# Designing a minibinder against Q9ZU90

The target is the protein with UniProt accession Q9ZU90.

Target sequence: MKTELEEEEEEEWRSVHEVLLIVLPYLHSLFELLSMIRVSRSLRDAIRDETALWTKLVIEPPLSSRLTDDILSEFSSKSAGKLKTLILRQCLMVTNKGLRRVVDANPLITKIIVPGCSGLTPEGIMECVESLSKNNHKLETLHINGVNGFTKQHLSALYTYLSSEGTIDLEVCPKCDEVRMIPSCSRESCNQKQRKCRGCWLCIPRCAECAVCLVGSDTESQEAACGNDDVLCLECWLVLPKCRFCNKPYCTNHSSRRHEIAITDAASRPSFECEACYYRAGTNPYEVDYQI

Starting binder sequence: TDQERINDYMQEANELQDEGNYELAVLMFFLAIFISREHNDKTMVAQIYNRLATLFSQMGNHELAIWWYRFALYVATELGDQETIQDVRDELERIKSQHE

The two are predicted to dock like this:
């Protein structure tokens, strides 16, 4: 017979389970799910039994930098062939073979979202999509920006494998006729009836931070520290942290290039020096080139 | 308000962590994360990631603690929050040296 103490323990366990049911639909990434498995046996068992969690595999930075083909196969095997959505963002170590292995083991995949996976090629993507098209299966979403070398012929062929409303995040740029990602622009005048700024990054000058176009006589650009002639709109320039010496900011994507300046004053916050100022000074005590 | 809900979940999570009820503490931290993400409050998200890292370190799971610190570092780097970046780097080095 259950005692009052055993009933109280069961009520506490059910309370944990009740909160878990509220949390589960909002879990974003595989790592969050795997972390909860390591908290307790009761969470592990509840998560293992929830089959809906295993139809989607999401791997994003910073975890994506550690993802190899073998690790990808290990994680995808947990879906037992029921995977429908595969999201790999900036997984530079994943190759055509790794992606193909996942696709072959998971014939129900309808969404492949692999932006910035530069270890993939157009041919590898074509093979994966062809493999999925067997048995009249139709892919619904294919996001492949950051995979180099797509041509108009590739894009046309890919659309034959998609459902009638399927989408690809690359298109033919109306300015240069190359297959590119066309960024959206949040500027009000561009979102209305006029599409003056419809074009790829090479054809339309844009803020490196927010992608708003910088065309027009009244639009001024601000220099970024990022190099490659990257520029910023004034609004982004004003809010981004600046190099102590040249007053130029990095965009968020290039923020890892900052050289931290040691705090020499208790009242000051840490600041940084950009790469250009760091190497232009010519007094770098830690010159890295002699180390290779 | 949603900010008050975040603060309540964080306070509850901290109290549960101090009591050793890591199951509910983790769940309360995730409730706070969900609200913070809906409001695009990346500063709060980085703070909660840091709290999750300390929770897993307290549990003795240093591998997970290191990864949650890396998530906090990733978000803090996007924000340009140099103080948080340095604090997280110091914690990462402390944990790694203890496992060397």
């Amino acid at each position: 017979m259950k005692t009052e103490l055993e009933e109280e323990e069961e009520e506490e366990w059910r309370s944990v389970h009740e909160v878990l049911l509220i949390v589960l639909p909002y879990l974003h990434s595989l790592f969050e799910l795997l972390s909860m498995i390591r908290v307790s046996r009761s969470l592990r068992d509840a998560i293992r039994d929830e089959t809906a969690l295993w139809t989607k595999l999401v791997i994003e930075p910073p975890l994506s930098s550690r993802l190899t083909d073998d690790i990808l196969s290990e994680f995808s095997s947990k879906s037992a062939g029921k995977l429908k959505t595969l999201i790999l963002r900036q997984c530079l170590m994943v190759t055509n073979k790794g992606l193909r292995r996942v696709v072959d083991a998971n014939p129900l995949i309808t969404k492949i979202i692999v932006p910035g996976c530069s270890g993939l090629t157009p041919e590898g993507i074509m093979e994966c999509v062809e493999s999925l098209s067997k048995n009249n299966h139709k892919l619904e979403t294919l996001h492949i920006n950051g995979v180099n070398g797509f041509t108009k012929q590739h894009l046309s062929a890919l659309y034959t494998y998609l459902s009638s409303e399927g989408t690809i995040d690359l298109e033919v740029c109306p300015k240069c006729d190359e297959v590119r990602m066309i960024p959206s622009c949040s500027r009000e005048s561009c979102n209305q009836k006029q599409r003056k700024c419809r074009g790829c990054w090479l054809c339309i000058p844009r803020c490196a931070e927010c992608a708003v176009c910088l065309v027009g006589s009244d639009t001024e650009s601000q220099e970024a520290a990022c190099g490659n002639d990257d520029v910023l709109c004034l609004e982004c320039w004003l809010v981004l942290p600046k190099c102590r010496f040249c007053n130029k900011p990095y965009c968020t994507n290039h923020s890892s290039r900052r050289h931290e300046i040691a705090i020499t004053d208790a009242a000051s916050r840490p600041s940084f020096e950009c790469e250009a100022c760091y190497y232009r000074a010519g007094t770098n005590p830690y010159e890295v080139d002699y180390q290779i | 308000t949603d900010q008050e809900r975040i603060n309540d979940y964080m306070q509850e999570a901290n109290e549960l962590q101090d009591e050793g009820n890591y199951e509910l503490a983790v769940l309360m931290f995730f409730l706070a994360i969900f609200i913070s993400r809906e409001h695009n409050d990346k500063t709060m998200v980085a703070q909660i990631y840091n709290r999750l890292a300390t929770l897993f370190s307290q549990m003795g799971n240093h591998e997970l603690a290191i990864w949650w610190y890396r998530f906090a570092l990733y978000v803090a780097t996007e924000l340009g929050d140099q103080e948080t970046i340095q604090d997280v780097r110091d914690e990462l080095e402390r944990i790694k040296s203890q496992h060397e």

All structures and effects on binding described here are predicted by computation, and none has been measured.

## Helix 4 and the loop that follows it

What happens when the starting binder receives Tyr74Asp + Asp81Asn?

Result: Predicted binding is improved, and this mutant becomes the working design. Binder Tyr74, on helix 4, lies against target Pro61 and Pro62, whereas the shorter Asp74 only grazes target Arg258. Binder position 81 has no lasting contact in either form.

The binder also shifts: its Trp67 leaves target Leu63 and Arg66, and its Arg70 moves away from that same arginine. Separating two positive charges may outweigh the lost packing, but neither change can be credited alone.

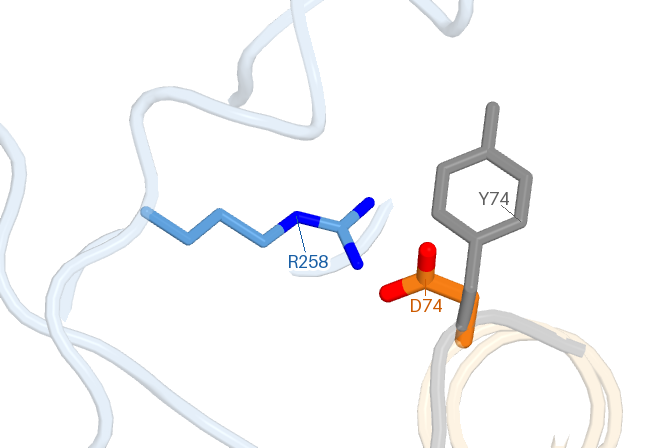
Tyr74Asp near target Arg258, with the old binder laid onto the new pose, the old side chain in gray, the new one in orange and the target residue in blue. In every panel, a dashed line is a polar contact in that particular model; the text follows the consensus of the predictions, so the two can differ.

How does the working design respond to Arg70Leu + Asn81Asp?

Result: Predicted binding is reduced, so the mutant is set aside. Binder Arg70 has no steady partner by now, while Leu70 reaches target Tyr290, and binder position 81 stays out of contact. New contacts also form elsewhere, including binder Phe34 with target Glu32. These gains do not explain the decline.

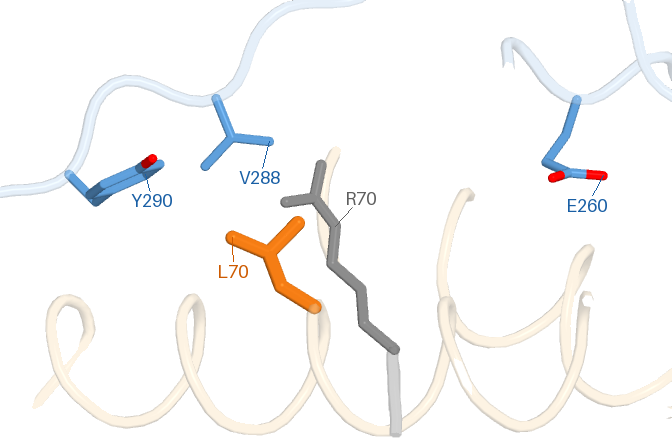
Arg70Leu with target Glu260, Val288 and Tyr290.

## The contact with target Val39 and the interface edges

What does Met59Leu + Asn81Asp do?

Result: The pair improves predicted binding and is carried forward, restoring the binder's original Asp81, which still has no steady contact. On binder helix 3, Leu59 rests against target Val39 just as Met59 does. Leucine is branched and less flexible than methionine, so it may give up less freedom when it settles against this small hydrophobic side chain.

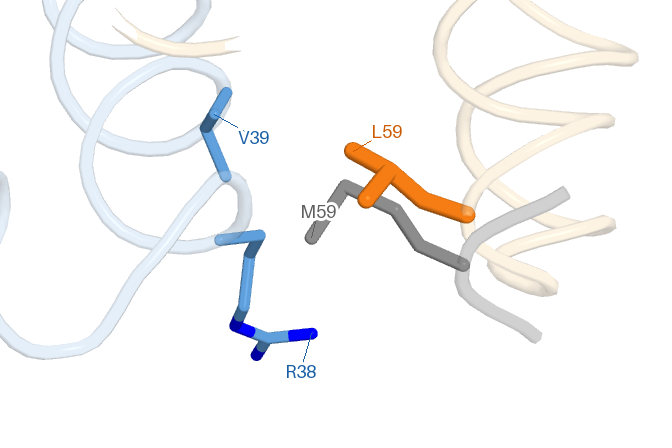
Met59Leu with target Arg38 and Val39.

What follows from Leu59Met + Phe71Met?

Result: Predicted binding is essentially unchanged, and the working design stays as it is. Binder Met59 keeps the contact with target Val39. On helix 4, the ring of binder Phe71 spans target Phe31 and Pro62, while Met71 reaches only Phe31. Meanwhile, binder Glu23 gains target Leu43 and binder Trp67 regains target Arg66, which may offset that loss.

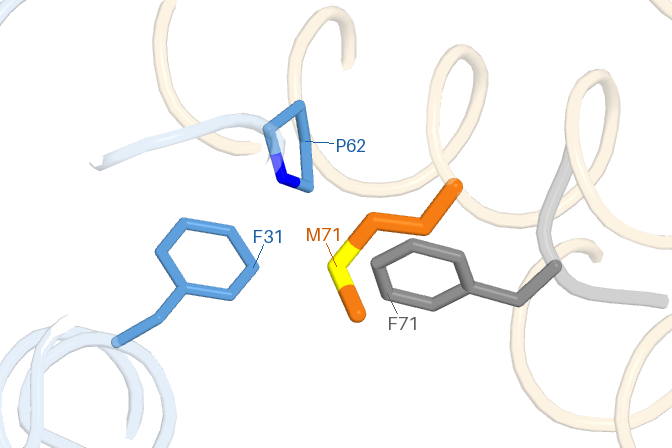
Phe71Met with target Phe31 and Pro62.

How does Ile33Leu + Leu59Met fare?

Result: The mutant leaves predicted binding about the same and is not kept. Binder Ile33, on helix 2, has no regular contact with the target, and Leu33 merely brushes target Glu32. Binder Met59 again takes leucine's place against target Val39, so the interface looks much as before.

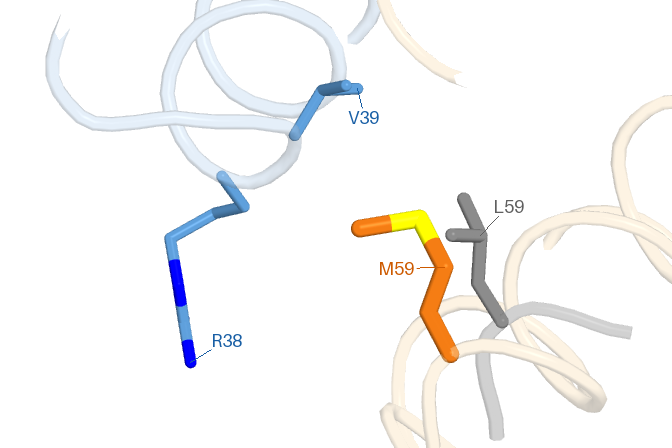
Leu59Met beside target Arg38 and Val39.

What is the effect of Leu59Met + Gln82Ile?

Result: Predicted binding is reduced, and both changes are dropped. Binder Met59 still meets target Val39. On helix 5, binder Gln82 only skims target Pro270, whereas the hydrophobic Ile82 nestles against target Ile263, Ser268, Arg269 and Pro270.

Elsewhere, some hydrogen bonds form, but binder Leu27 loses target Val23, binder Phe71 loses target Phe31, and binder Glu23 approaches the similarly charged target Glu12. The added contact at the edge may come at the expense of central packing, though the methionine could also contribute.

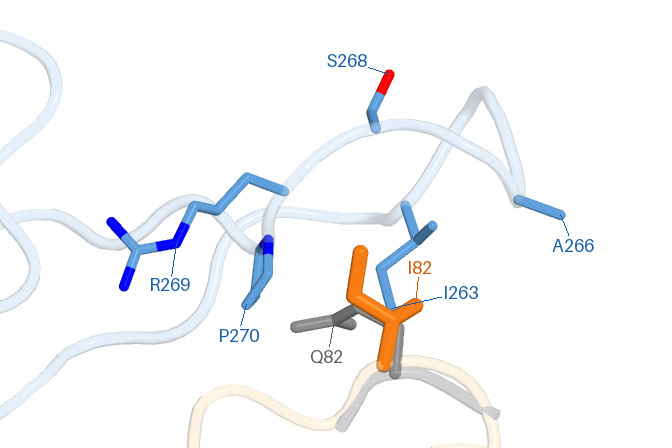
Gln82Ile with target Ile263, Ala266, Ser268, Arg269 and Pro270, with the old binder laid onto the new pose.

What does Leu59Met do by itself?

Result: Alone, it reduces predicted binding, so the binder keeps Leu59. Both side chains touch target Val39, which suggests a difference in fit or flexibility. This comparison isolates a preference for leucine. It also hints that Phe71Met and Ile33Leu each make up for the methionine in their mutants, although the contacts do not establish how.

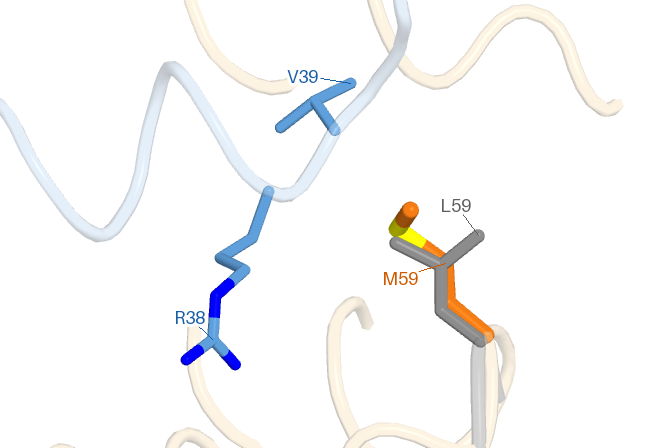
Leu59Met with target Arg38 and Val39, with the old binder laid onto the new pose.

And what of Ile33Met + Leu59Met?

Result: Predicted binding is reduced, and the working design stands. Binder Met33 makes only glancing contact with target Glu32, where Ile33 has no steady contact, and binder Met59 stays on target Val39. The pose shifts, separating binder Leu27 from target Val23. Binder Glu23 gains target Ser42 and Leu43 but also nears the negative charge of target Glu12. Since Leu59Met is unfavorable alone, the decline cannot be assigned to Ile33Met.

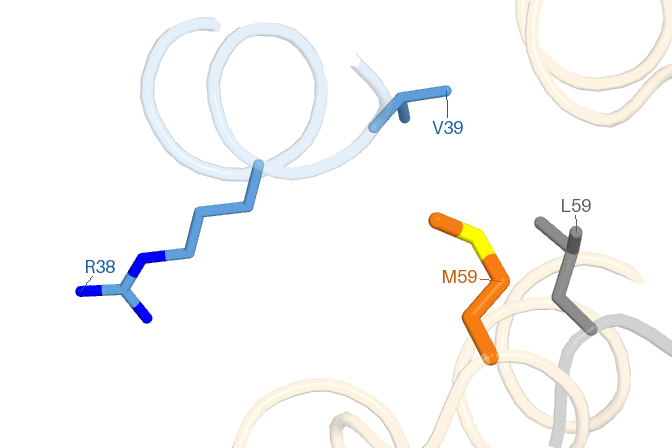
Leu59Met shown with target Arg38 and Val39.

## Around target Arg38 and Ser40

What happens with Thr54Lys + Asn61Glu + Leu64Phe?

Result: Predicted binding is improved, and all three changes enter the working design. In the binder loop before helix 4, Asn61 hardly reaches target Arg38, while the longer, negatively charged Glu61 lies along it and forms a salt bridge. Binder Phe64 keeps leucine's contacts with target Phe31, Ser35 and Arg38, and its larger ring adds target Leu34. Binder position 54 has no steady contact before or after.

The charge pairing and fuller hydrophobic packing are both plausible causes, but this mutant cannot separate them.

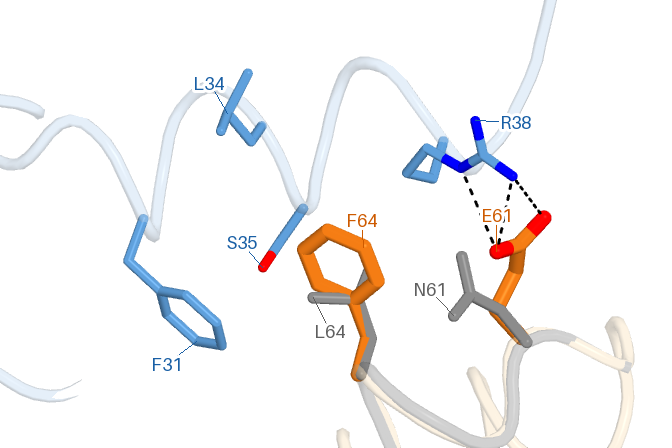
Leu64Phe and Asn61Glu with target Phe31, Leu34, Ser35 and Arg38, with the old binder laid onto the new pose.

How does Lys54Thr + Leu59Met + Glu61Asn compare?

Result: These reversions reduce predicted binding and are discarded. Binder Asn61 gives up the salt bridge to target Arg38, binder Met59 remains against target Val39, and binder position 54 stays uninvolved. The binder's Phe64 is still present, so it is not enough to hold predicted binding at the working design's level. The lost salt bridge probably matters, but its effect is mixed with that of Leu59Met.

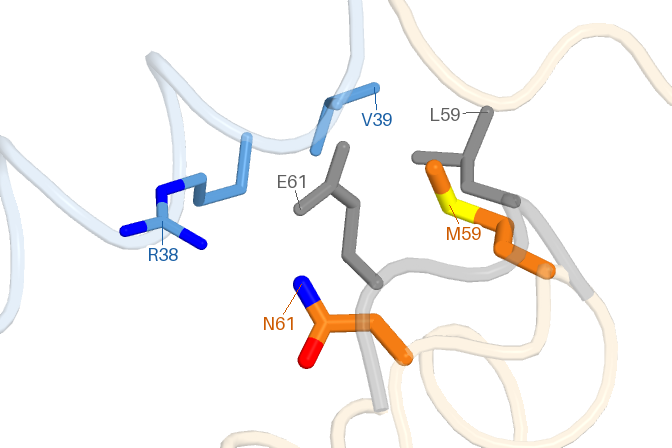
Leu59Met and Glu61Asn with target Arg38 and Val39.

What comes of Glu23His + Glu61Trp?

Result: Predicted binding is greatly reduced, and the binder keeps both glutamates. On helix 2, binder Glu23 touches target Val16 and hydrogen-bonds to target Ser40. His23 still touches Ser40 and adds target Val39, but it leaves Val16 and bonds to target Glu12 instead. Binder Trp61 lies against target Arg38 but has no charge for a salt bridge.

Hydrophobic contacts also rearrange. A few appear, while binder Leu27 loses target Leu20 and Val23, and binder Leu59 loses target Val39. Losing polar pairings and central packing together may explain the size of the drop, with each change's share unknown.

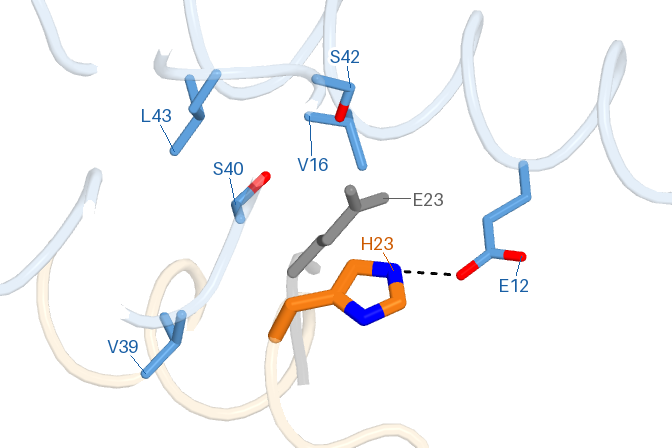
Glu23His with target Glu12, Val16, Val39, Ser40, Ser42 and Leu43.

## Binder position 67 and the outer helices

Where does Leu16Gln + Trp67Tyr lead?

Result: Predicted binding is about unchanged, and neither change is adopted. Binder Tyr67 covers target Phe31 and Pro62 as Trp67 does, suggesting that a smaller aromatic ring can serve here. Binder position 16, on helix 1, has no steady target partner in either form. Elsewhere, binder Glu12 and Met28 meet target Trp13, while binder Glu78 nears the like charge of target Glu209.

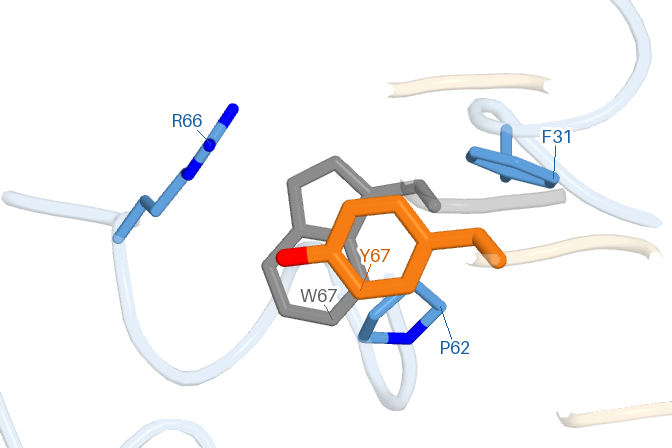
Trp67Tyr with target Phe31 and Pro62.

What does Leu16Gln do alone?

Result: Predicted binding stays level, so the binder retains Leu16. Neither the hydrophobic leucine nor the polar glutamine engages the target consistently. Binder Phe34 picks up target Leu27 and binder Thr77 picks up target Ser256, with no evident benefit.

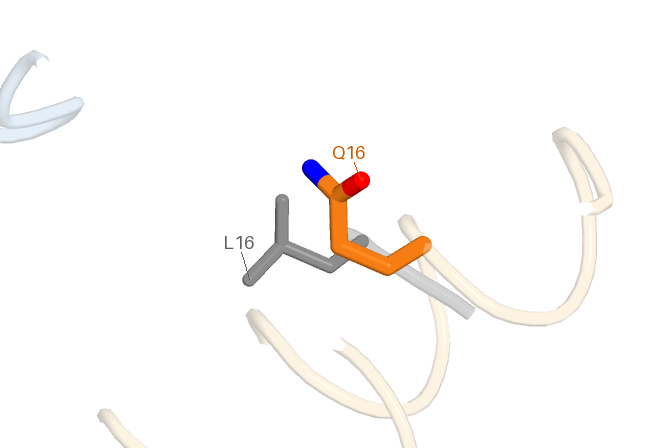
Leu16Gln, with no target residue close enough to be drawn.

How does Trp67Tyr + Asp87Lys + Gln98Lys turn out?

Result: Predicted binding is effectively unchanged, and the mutant is not taken forward. Binder Tyr67 again preserves the contacts with target Phe31 and Pro62. Binder positions 87 and 98, on helix 5, make no lasting target contact before or after, which may be why the added positive charge is tolerated. Near the start of the chains, binder Asp2 forms a salt bridge with target Lys2, and binder Arg5 meets target Lys2 and Leu5, without a net gain.

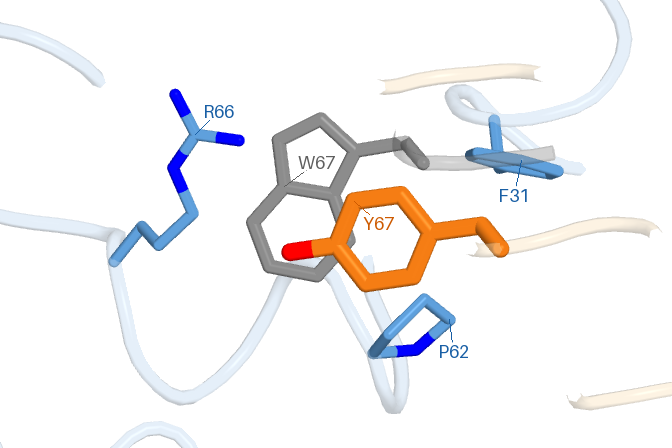
Trp67Tyr with target Phe31, Pro62 and Arg66.

## The interface as a whole

The best design overall carries Thr54Lys + Met59Leu + Asn61Glu + Leu64Phe + Tyr74Asp. Its predicted binding is greatly improved over the start, and its interface is modelled with confidence.

Final binder sequence: TDQERINDYMQEANELQDEGNYELAVLMFFLAIFISREHNDKTMVAQIYNRLAKLFSQLGEHEFAIWWYRFALDVATELGDQETIQDVRDELERIKSQHE

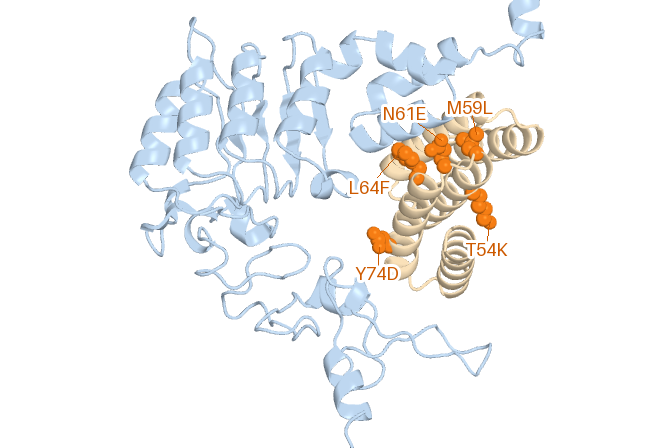
The whole final complex, with the target in pale blue, the binder in pale orange and the side chains that differ from the start as orange spheres.

The predictions favor a broad hydrophobic face against the target's helices. On binder helix 2, Leu24, Leu27, Met28 and Leu31 cover the patch formed by target Val16, Val19, Leu20 and Val23, while binder Phe30 and Phe34 meet target Met36 and Tyr26, respectively. These positions are never varied, so their role is inferred from contacts. Against target Val39, leucine is preferred to methionine at binder position 59. Aromatic side chains at binder positions 64, 67, 68 and 71 surround target Phe31, with tryptophan or tyrosine about equally acceptable at 67.

Around this face, the predictions favor matched polar partners: binder Glu23 with target Ser40, and binder Glu61 with target Arg38. The final model also pairs binder Glu12, Arg37 and Glu63 with target Arg14, Glu32 and Arg66, respectively. Binder Asp74 accompanies a favorable pose, although its individual contribution is not isolated.

The predictions argue against replacing binder Glu23 and Glu61 together with histidine and tryptophan, and against changes that pull binder Leu27 off target Val23, a loss seen only in mutants with reduced predicted binding. Extra contacts at the edges do not reliably help, so the central packing is the first thing to preserve.